Let's begin with an asparagine. It sat in a loop of our target, a SUI1 domain-containing protein, among basic side chains and not far from a pair of glutamates. A helical minibinder of 76 residues lay across it.

Here is the target: MSGEIQNFQTFDPFRDSADSNQLSTGTGVIEQQFVHIRVQKRNGRKCVTIVEGLPRNFKFKKFISAVKHKFCCNGTIVEDEKAGKVIQVSGDQRDNISEFLLEEEIVTKENLKIHGF

And here is the starting binder: SEEEIDRLISELLDMLDAVPGVSLAEINWVLRQAQLSRSLRELDRRLDYFIRKRPHLRPVFEAFRRILRERMRRAQ

In silico complex, binder last:
């Protein structure tokens, strides 16, 4: 049994920001990263589902492939100067995408925002 | 720098993606936590946590740690 205990990793970057009553600027939690799902109308009844706010290191191509196969839709990655990489998929896929994002640990429920038209 | 941390995180995710059997959820679990790192030292500390929670991925995390610590040496 190891007698060496390294408390810094469990408390400092992770637990202290979440559980502690310390004033903490050492957390990434201060800068909440919200993922936004919205729908944008196109031609008449057609629309696209737009996903914004995914991390820069996110595996966009792998995600797009999975979504296209699972939901039988088209999808693309668009780079926006302000919003970063944005995912667009055909149709109103808000429910499907939100469930998938949560199931695949991409975002927590607290950090997911779903918008209407 | 944040750009250097971002590059190292991307490299870690690529290394994880190359391991047979690693799920998207595991990669995203790592990403959500690694992205909170504000220094290379913080990222290095998180590797101990990742190894503890995912011991079957220890070889990948140890290989990445070697890369990370080389970069930490150059930044001094």
């Amino acid at each position: 049994m190891s007698g060496e205990i390294q408390n810094f990793q469990t408390f400092d970057p992770f637990r202290d920001s979440a559980d502690s009553n310390q004033l903490s600027t050492g957390t990434g939690v201060i800068e909440q990263q919200f993922v936004h799902i919205r729908v944008q109308k196109r031609n008449g009844r057609k629309c696209v589902t737009i996903v914004e706010g995914l991390p820069r290191n996110f595996k966009f191509k792998k995600f797009i492939s999975a979504v296209k196969h699972k939901f039988c839709c088209n999808g693309t990655i668009v780079e926006d100067e302000k919003a970063g990489k944005v995912i667009q998929v055909s149709g109103d896929q808000r429910d499907n995408i939100s469930e998938f994002l949560l199931e695949e640990e991409i975002v927590t429920k607290e950090n997911l925002k779903i918008h209407g038209f | 720098s944040e750009e250097e941390i971002d590059r190292l995180i991307s490299e870690l995710l690529d290394m994880l993606d190359a391991v047979p059997g690693v799920s998207l959820a595991e990669i995203n679990w790592v990403l959500r936590q690694a992205q909170l790192s504000r220094s290379l030292r913080e990222l290095d500390r998180r590797l101990d946590y990742f190894i503890r929670k995912r011991p079957h991925l220890r070889p990948v995390f140890e290989a990445f740690r070697r890369i990370l610590r080389e970069r930490m040496r150059r930044a001094q």

That asparagine was the target's N57. All structures and binding effects here were computed rather than measured, and may be mistaken. Each variant carried several edits to the best binder so far, which I'll call the parent.

## Variant 1

With I9S, R38F and R45Y in place, the binder was predicted to underperform the parent. Its I9, in helix 1, had rested against the target's N57, while neither arginine had a steady partner. Serine may have been too small to cover the asparagine, but the variant could not be placed reliably. The starting design stayed.

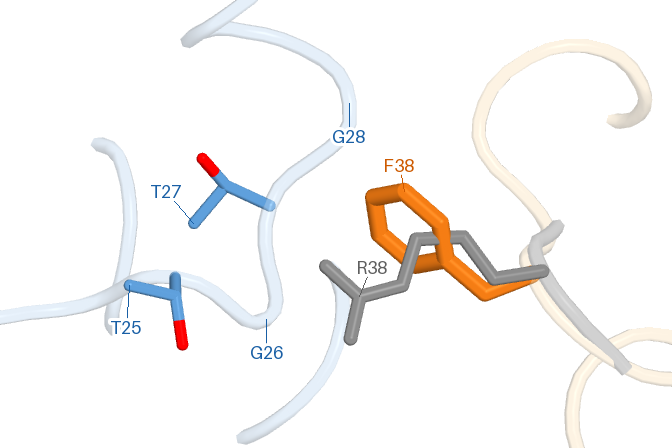
R38F overlaid on the parent's pose near target T25 to G28, with the old side chain gray, the new one orange and target residues blue. Dashes in these pictures mark polar contacts in a single prediction; the text follows the consensus of the predictions, so the two can differ.

## Variant 2

D17Y, L31S and D48H made predicted binding much weaker. The binder's D17 had formed a salt bridge with the target's K62, and its L31 had nestled against target P55, N57 and F58. No clear binding mode emerged, plausibly because tyrosine lacked the charge and serine the hydrophobic bulk.

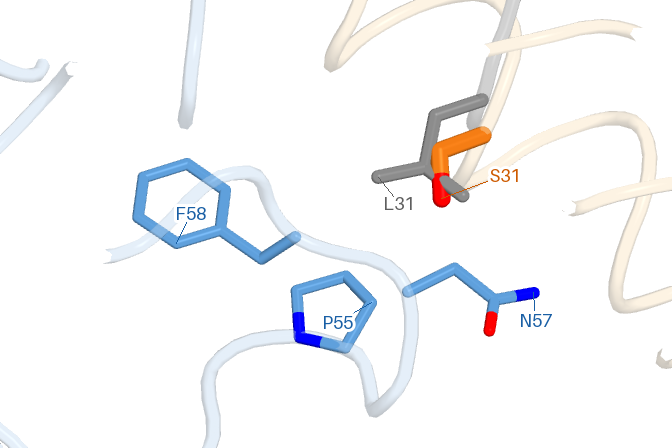
L31S beside target P55, N57 and F58.

## Variant 3

As for S10V, D17A and Y49F, the binder ended up binding far worse in the prediction, its position uncertain. Valine could not keep serine's hydrogen bond to target N57, nor alanine the salt bridge to target K62. Either loss seemed a likelier cause than the edit at binder Y49, which had only grazed target F14.

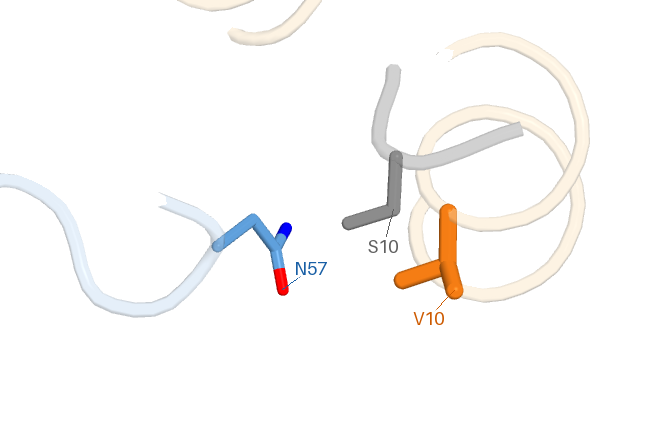
S10V beside target N57.

## Variant 4

Following N28W, R32Y, R46Y and D48N, the complex was predicted to be less stable. In helix 2, the binder's N28 had hydrogen-bonded to the backbone of target E104, and its R32 had held both the backbone and the carboxylate of target E105. Bulky rings probably suited those polar partners poorly, though the new contacts were unresolved.

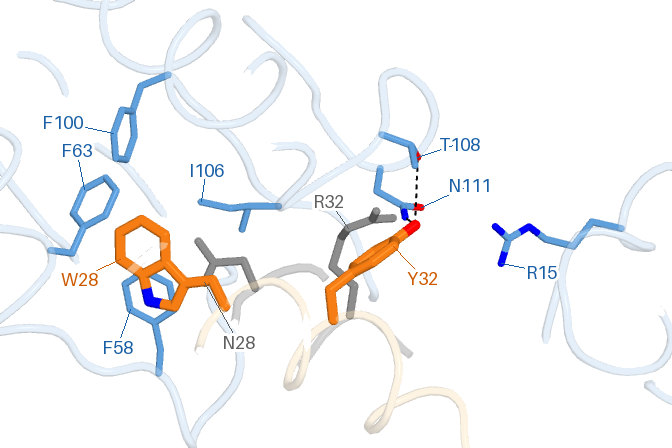
N28W and R32Y with target residues including F58, F63, F100 and I106.

## Variant 5

Against the target, the R32Y, D44N, R46E and D48L variant was expected to perform worse than the parent, and it found no convincing placement. The edited helix 3 positions had made little or no contact. Suspicion therefore fell again on losing the arginine's salt bridge to target E105.

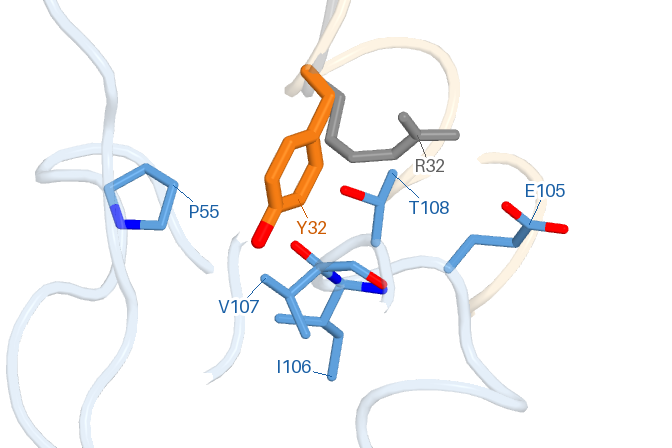
R32Y overlaid on the parent's pose near target P55 and E105 to T108.

## Variant 6

With W29N, R32K, Q35N and R46M in place, the modelled binder fell short of the parent, and its contacts were unclear. Lysine kept the charge, but perhaps not arginine's ability to grip both parts of target E105. Shortening the binder's Q35 may also have cost its hydrogen bond to target Q33 and its contact with target P55.

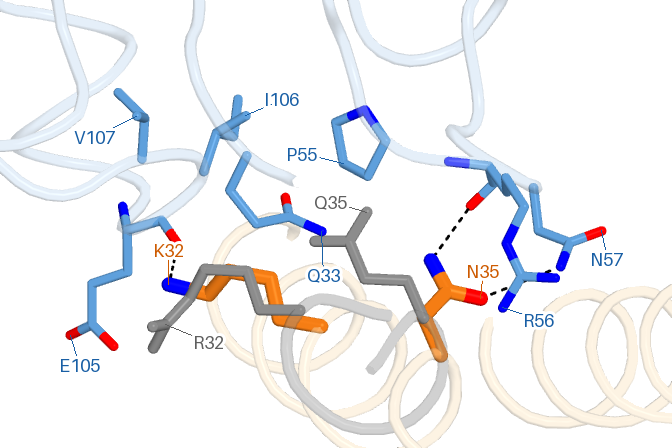
R32K and Q35N with target residues including Q33, P55 and E105.

## Variant 7

D6N, L13Q, N28H and L36Q made computed binding far weaker, leaving no dependable arrangement. The binder's D6 had paired with target R56, its L13 had covered target N57, and its N28 had bonded to the backbone of target E104. These edits could thus have loosened helices 1 and 2 at once.

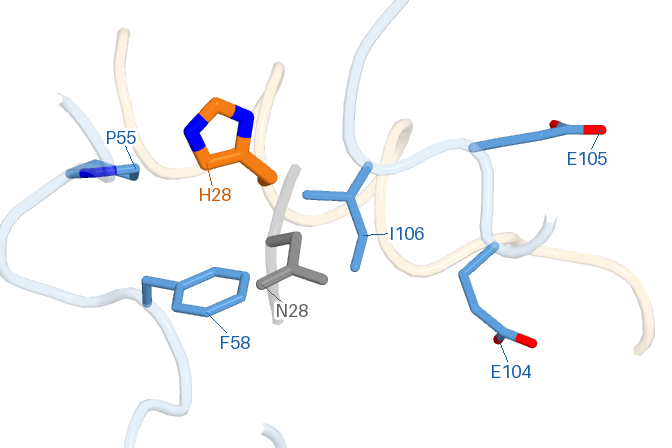
N28H near target P55, F58 and E104 to I106.

## Variant 8

As for D17N, L31K, R45N and D48L, the binder was predicted to end up binding much worse. Its new contacts were uncertain, so consider the old ones. Binder positions 45 and 48 had no steady partners, but D17N removed the charge facing target K62, and L31K put a charge where leucine had met target P55 and F58. Both were plausible penalties.

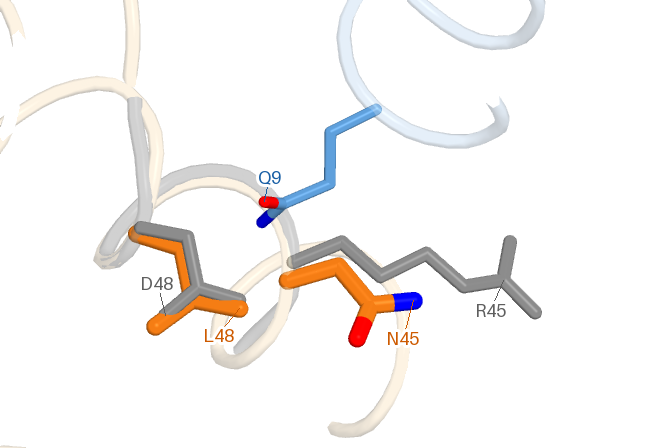
R45N and D48L overlaid on the parent's pose near target Q9.

## Variant 9

Following I27L, Q35G, S39R and D44E, the modelled complex was far less stable and poorly defined. Of these binder residues, only Q35 had engaged the target substantially, at Q33 and P55. Glycine removed that side chain and, being flexible, may also have frayed helix 2. Our parent was still the starting design.

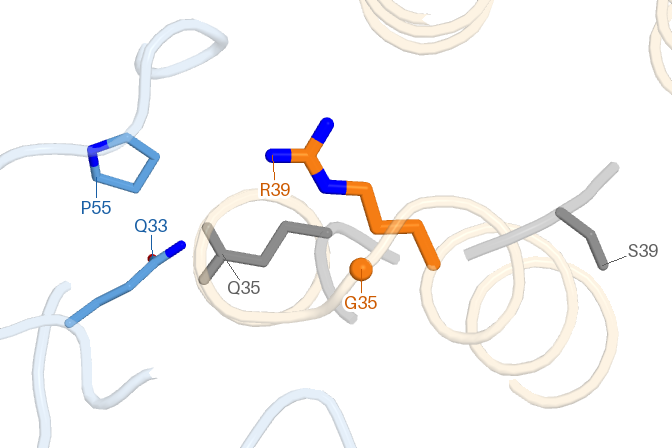
Q35G and S39R overlaid on the parent's pose near target Q33 and P55.

## Variant 10

Against the target, the D6M, L24F and D44E variant was predicted to perform far better than the parent. At binder position 24, in helix 2, leucine had leaned only on target K62. Phenylalanine kept that contact and reached the target's F58, F63, F100, E104 and I106. Next door, the binder's A25 gained a backbone hydrogen bond to target E104.

Meanwhile, the binder's M6 traded the salt bridge with target R56 for packing against it and kept the backbone hydrogen bond to target N57. Its E44 had no steady partner. A larger ring settling into an aromatic cluster was the most persuasive explanation, although that edit was not tested alone. All three edits were carried forward.

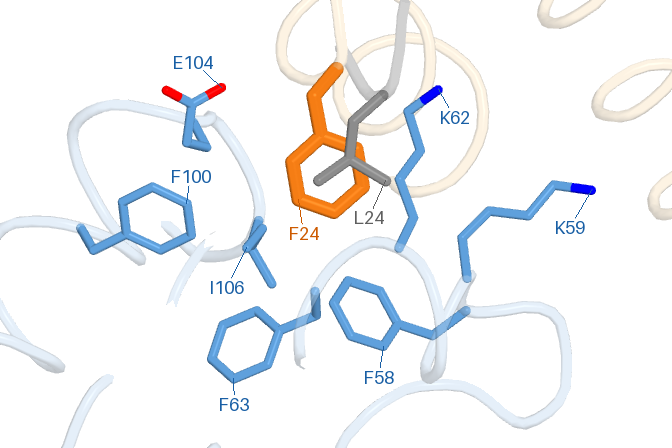
L24F among target F58, K59, K62, F63, F100, E104 and I106.

## Variant 11

With S10Q, L13E, R38D and Y49I in place, the binder was expected to trail its new parent badly. Its S10 had hydrogen-bonded to target N57, and its L13 had lain against target N57 and K59. You might imagine glutamate pairing with that lysine, but no trustworthy complex appeared. This spot seemed to prefer a short polar group beside a hydrophobic one.

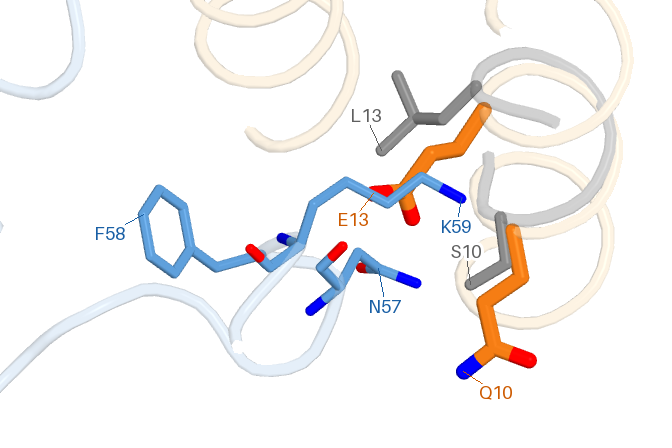
L13E and S10Q overlaid on the parent's pose near target N57, F58 and K59.

## Variant 12

S10D, L13M, F24W and A25E made predicted binding much weaker and left the geometry in doubt. Tryptophan may have been too large for the target's aromatic cluster, and glutamate may have been repelled where alanine had touched target E104 and E105. The other edits altered side chains facing target N57, so the blame could not be assigned.

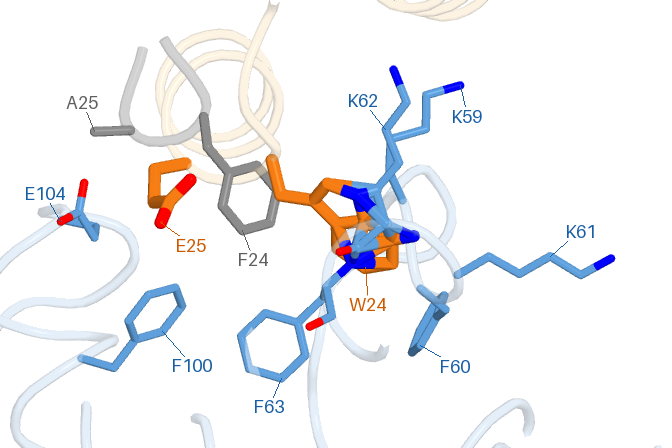
F24W and A25E with target residues including K62, F63, F100 and E104.

## Variant 13

As for L13N, S39D, R41F and R46F, the binder ended up with far poorer computed binding and no settled position. Only its L13 had been in steady contact, with target N57 and K59. That pointed to lost hydrophobic packing, though the other edits could have disturbed the binder's own fold.

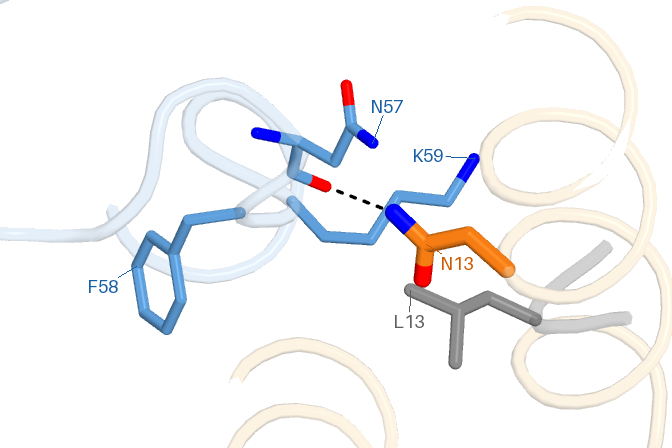
L13N beside target N57, F58 and K59.

## Variant 14

Following Q35E, E42I and Y49L, the complex was expected to be much less stable. The binder's Q35 had rested on target P55, where a charge may have been unwelcome, and the other two had lacked steady partners. Without a reliable new structure, the contacts did not explain so large a drop.

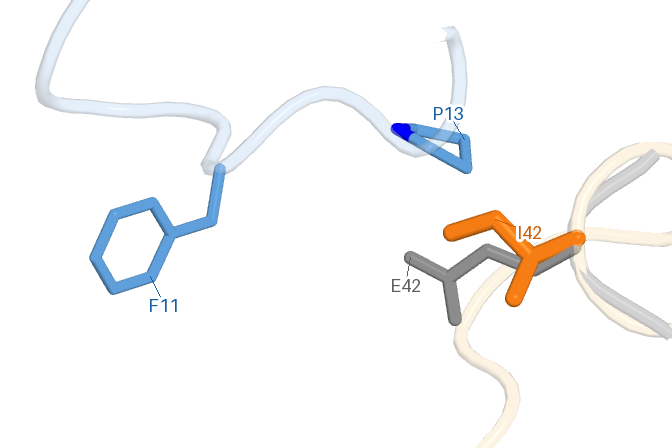
E42I overlaid on the parent's pose near target F11 and P13.

## Variant 15

Against the target, the I9L, E11R, L40A and L47I variant performed better than the parent in the prediction. Isoleucine at binder position 9 had by now only brushed target N57, whereas leucine, which branches farther from the backbone, packed against it. That closer fit may have helped.

The other edited residues made no steady contact before or after, but might have shifted how the helices sat. Indeed, in this design the binder's R38 and R46 engaged the target between D12 and D16. All four edits passed into the new parent.

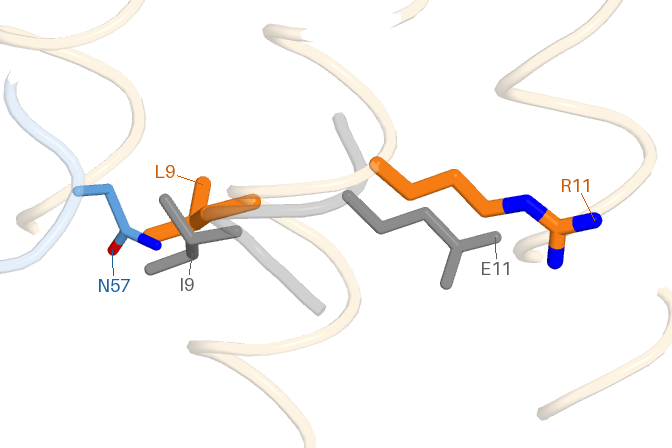
I9L and E11R with target N57.

## Variant 16

With S10H, W29N, S39R and R46I in place, the binder was predicted to underperform the parent by a wide margin, and could not be positioned with confidence. Isoleucine could not keep the salt bridge from binder R46 to target D12, and histidine may have crowded target N57 where serine had bonded. Any relief from removing a positive charge near target R15 apparently did not compensate.

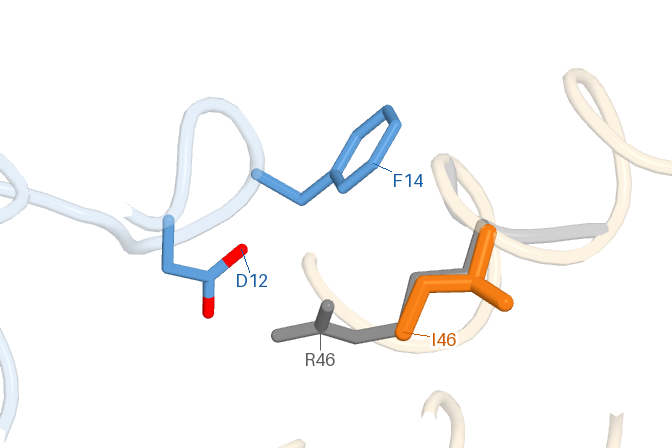
R46I overlaid on the parent's pose near target D12 and F14.

## Variant 17

L13I, R38E and R46D made modelled binding far weaker, with no clear placement. The binder's R38 had bonded to the backbone of target D16, and its R46 had paired with target D12. Acids there might have suited the target's nearby R15, but risked repulsion from both aspartates. Even isoleucine may have fitted target N57 less well than leucine.

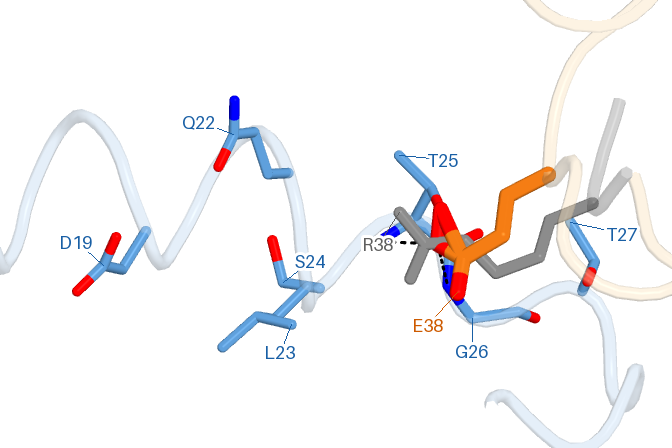
R38E near target D19 and Q22 to T27.

## Variant 18

As for M6D, F24L and I27L, the binder ended up binding far worse in the prediction. Its D6 regained the salt bridge to target R56 and added a hydrogen bond to target N57, although its E3 lost a salt bridge to that same arginine. Binder position 27 only skimmed target K59 and K62 either way.

Leucine at position 24, however, withdrew from the target's F58, F63, F100 and E104, keeping only K62. This reversal supported the inference that the aromatic ring mattered, again without isolating it. The parent stayed.

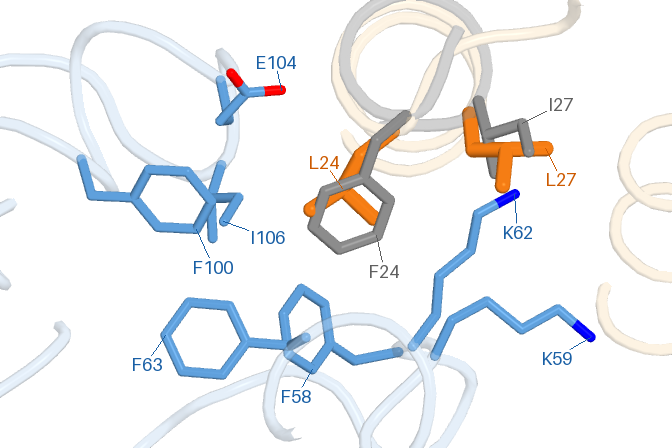
F24L and I27L with target residues including F58, K59, K62, F63 and F100.

## The design and the site

The best design overall was variant 15, predicted to bind far better than the start. It carried D6M, I9L, E11R, L24F, L40A, D44E and L47I.

Here is its sequence: SEEEIMRLLSRLLDMLDAVPGVSFAEINWVLRQAQLSRSARELERRIDYFIRKRPHLRPVFEAFRRILRERMRRAQ

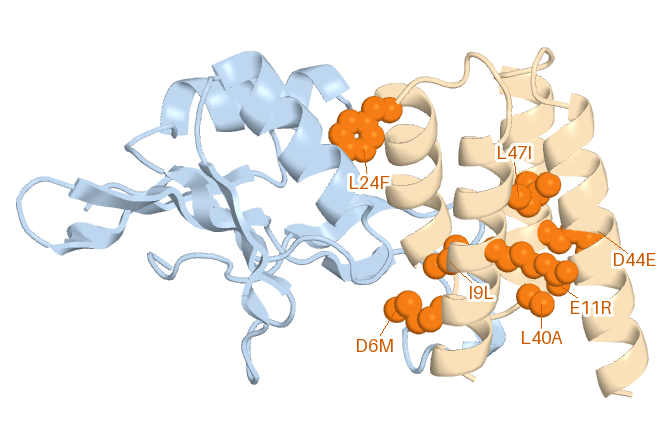
The whole final complex, with the target pale blue, the binder pale orange and side chains that differ from the start as orange spheres.

So what did this target want? Edits always came in groups, so each preference was an inference. The predictions favored phenylalanine at binder position 24, against the target's F58, F63 and F100, with a small alanine beside it at 25. Around target N57, they favored leucines at binder positions 9, 13 and 31 and a hydrogen-bonding serine at 10. Nearby, the binder's M6 lay against target R56 and its Q35 against target P55.

Around that packing, they favored complementary polar groups: acids at binder positions 3, 14 and 17 for target R56, K59 and K62, and the binder's N28 and R32 for target E104 and E105. The binder's R38, E42, R45, R46 and Y49 formed a further, mostly charged patch along target D12 to D16.

They disfavored variants with polar replacements for the binder's L13 or L31, and even those with close relatives of leucine at 13. The same went for variants that replaced its S10, N28, R32 or Q35, neutralized its D17, brought acids toward the target's acidic residues, or put either leucine or tryptophan in place of the phenylalanine at 24.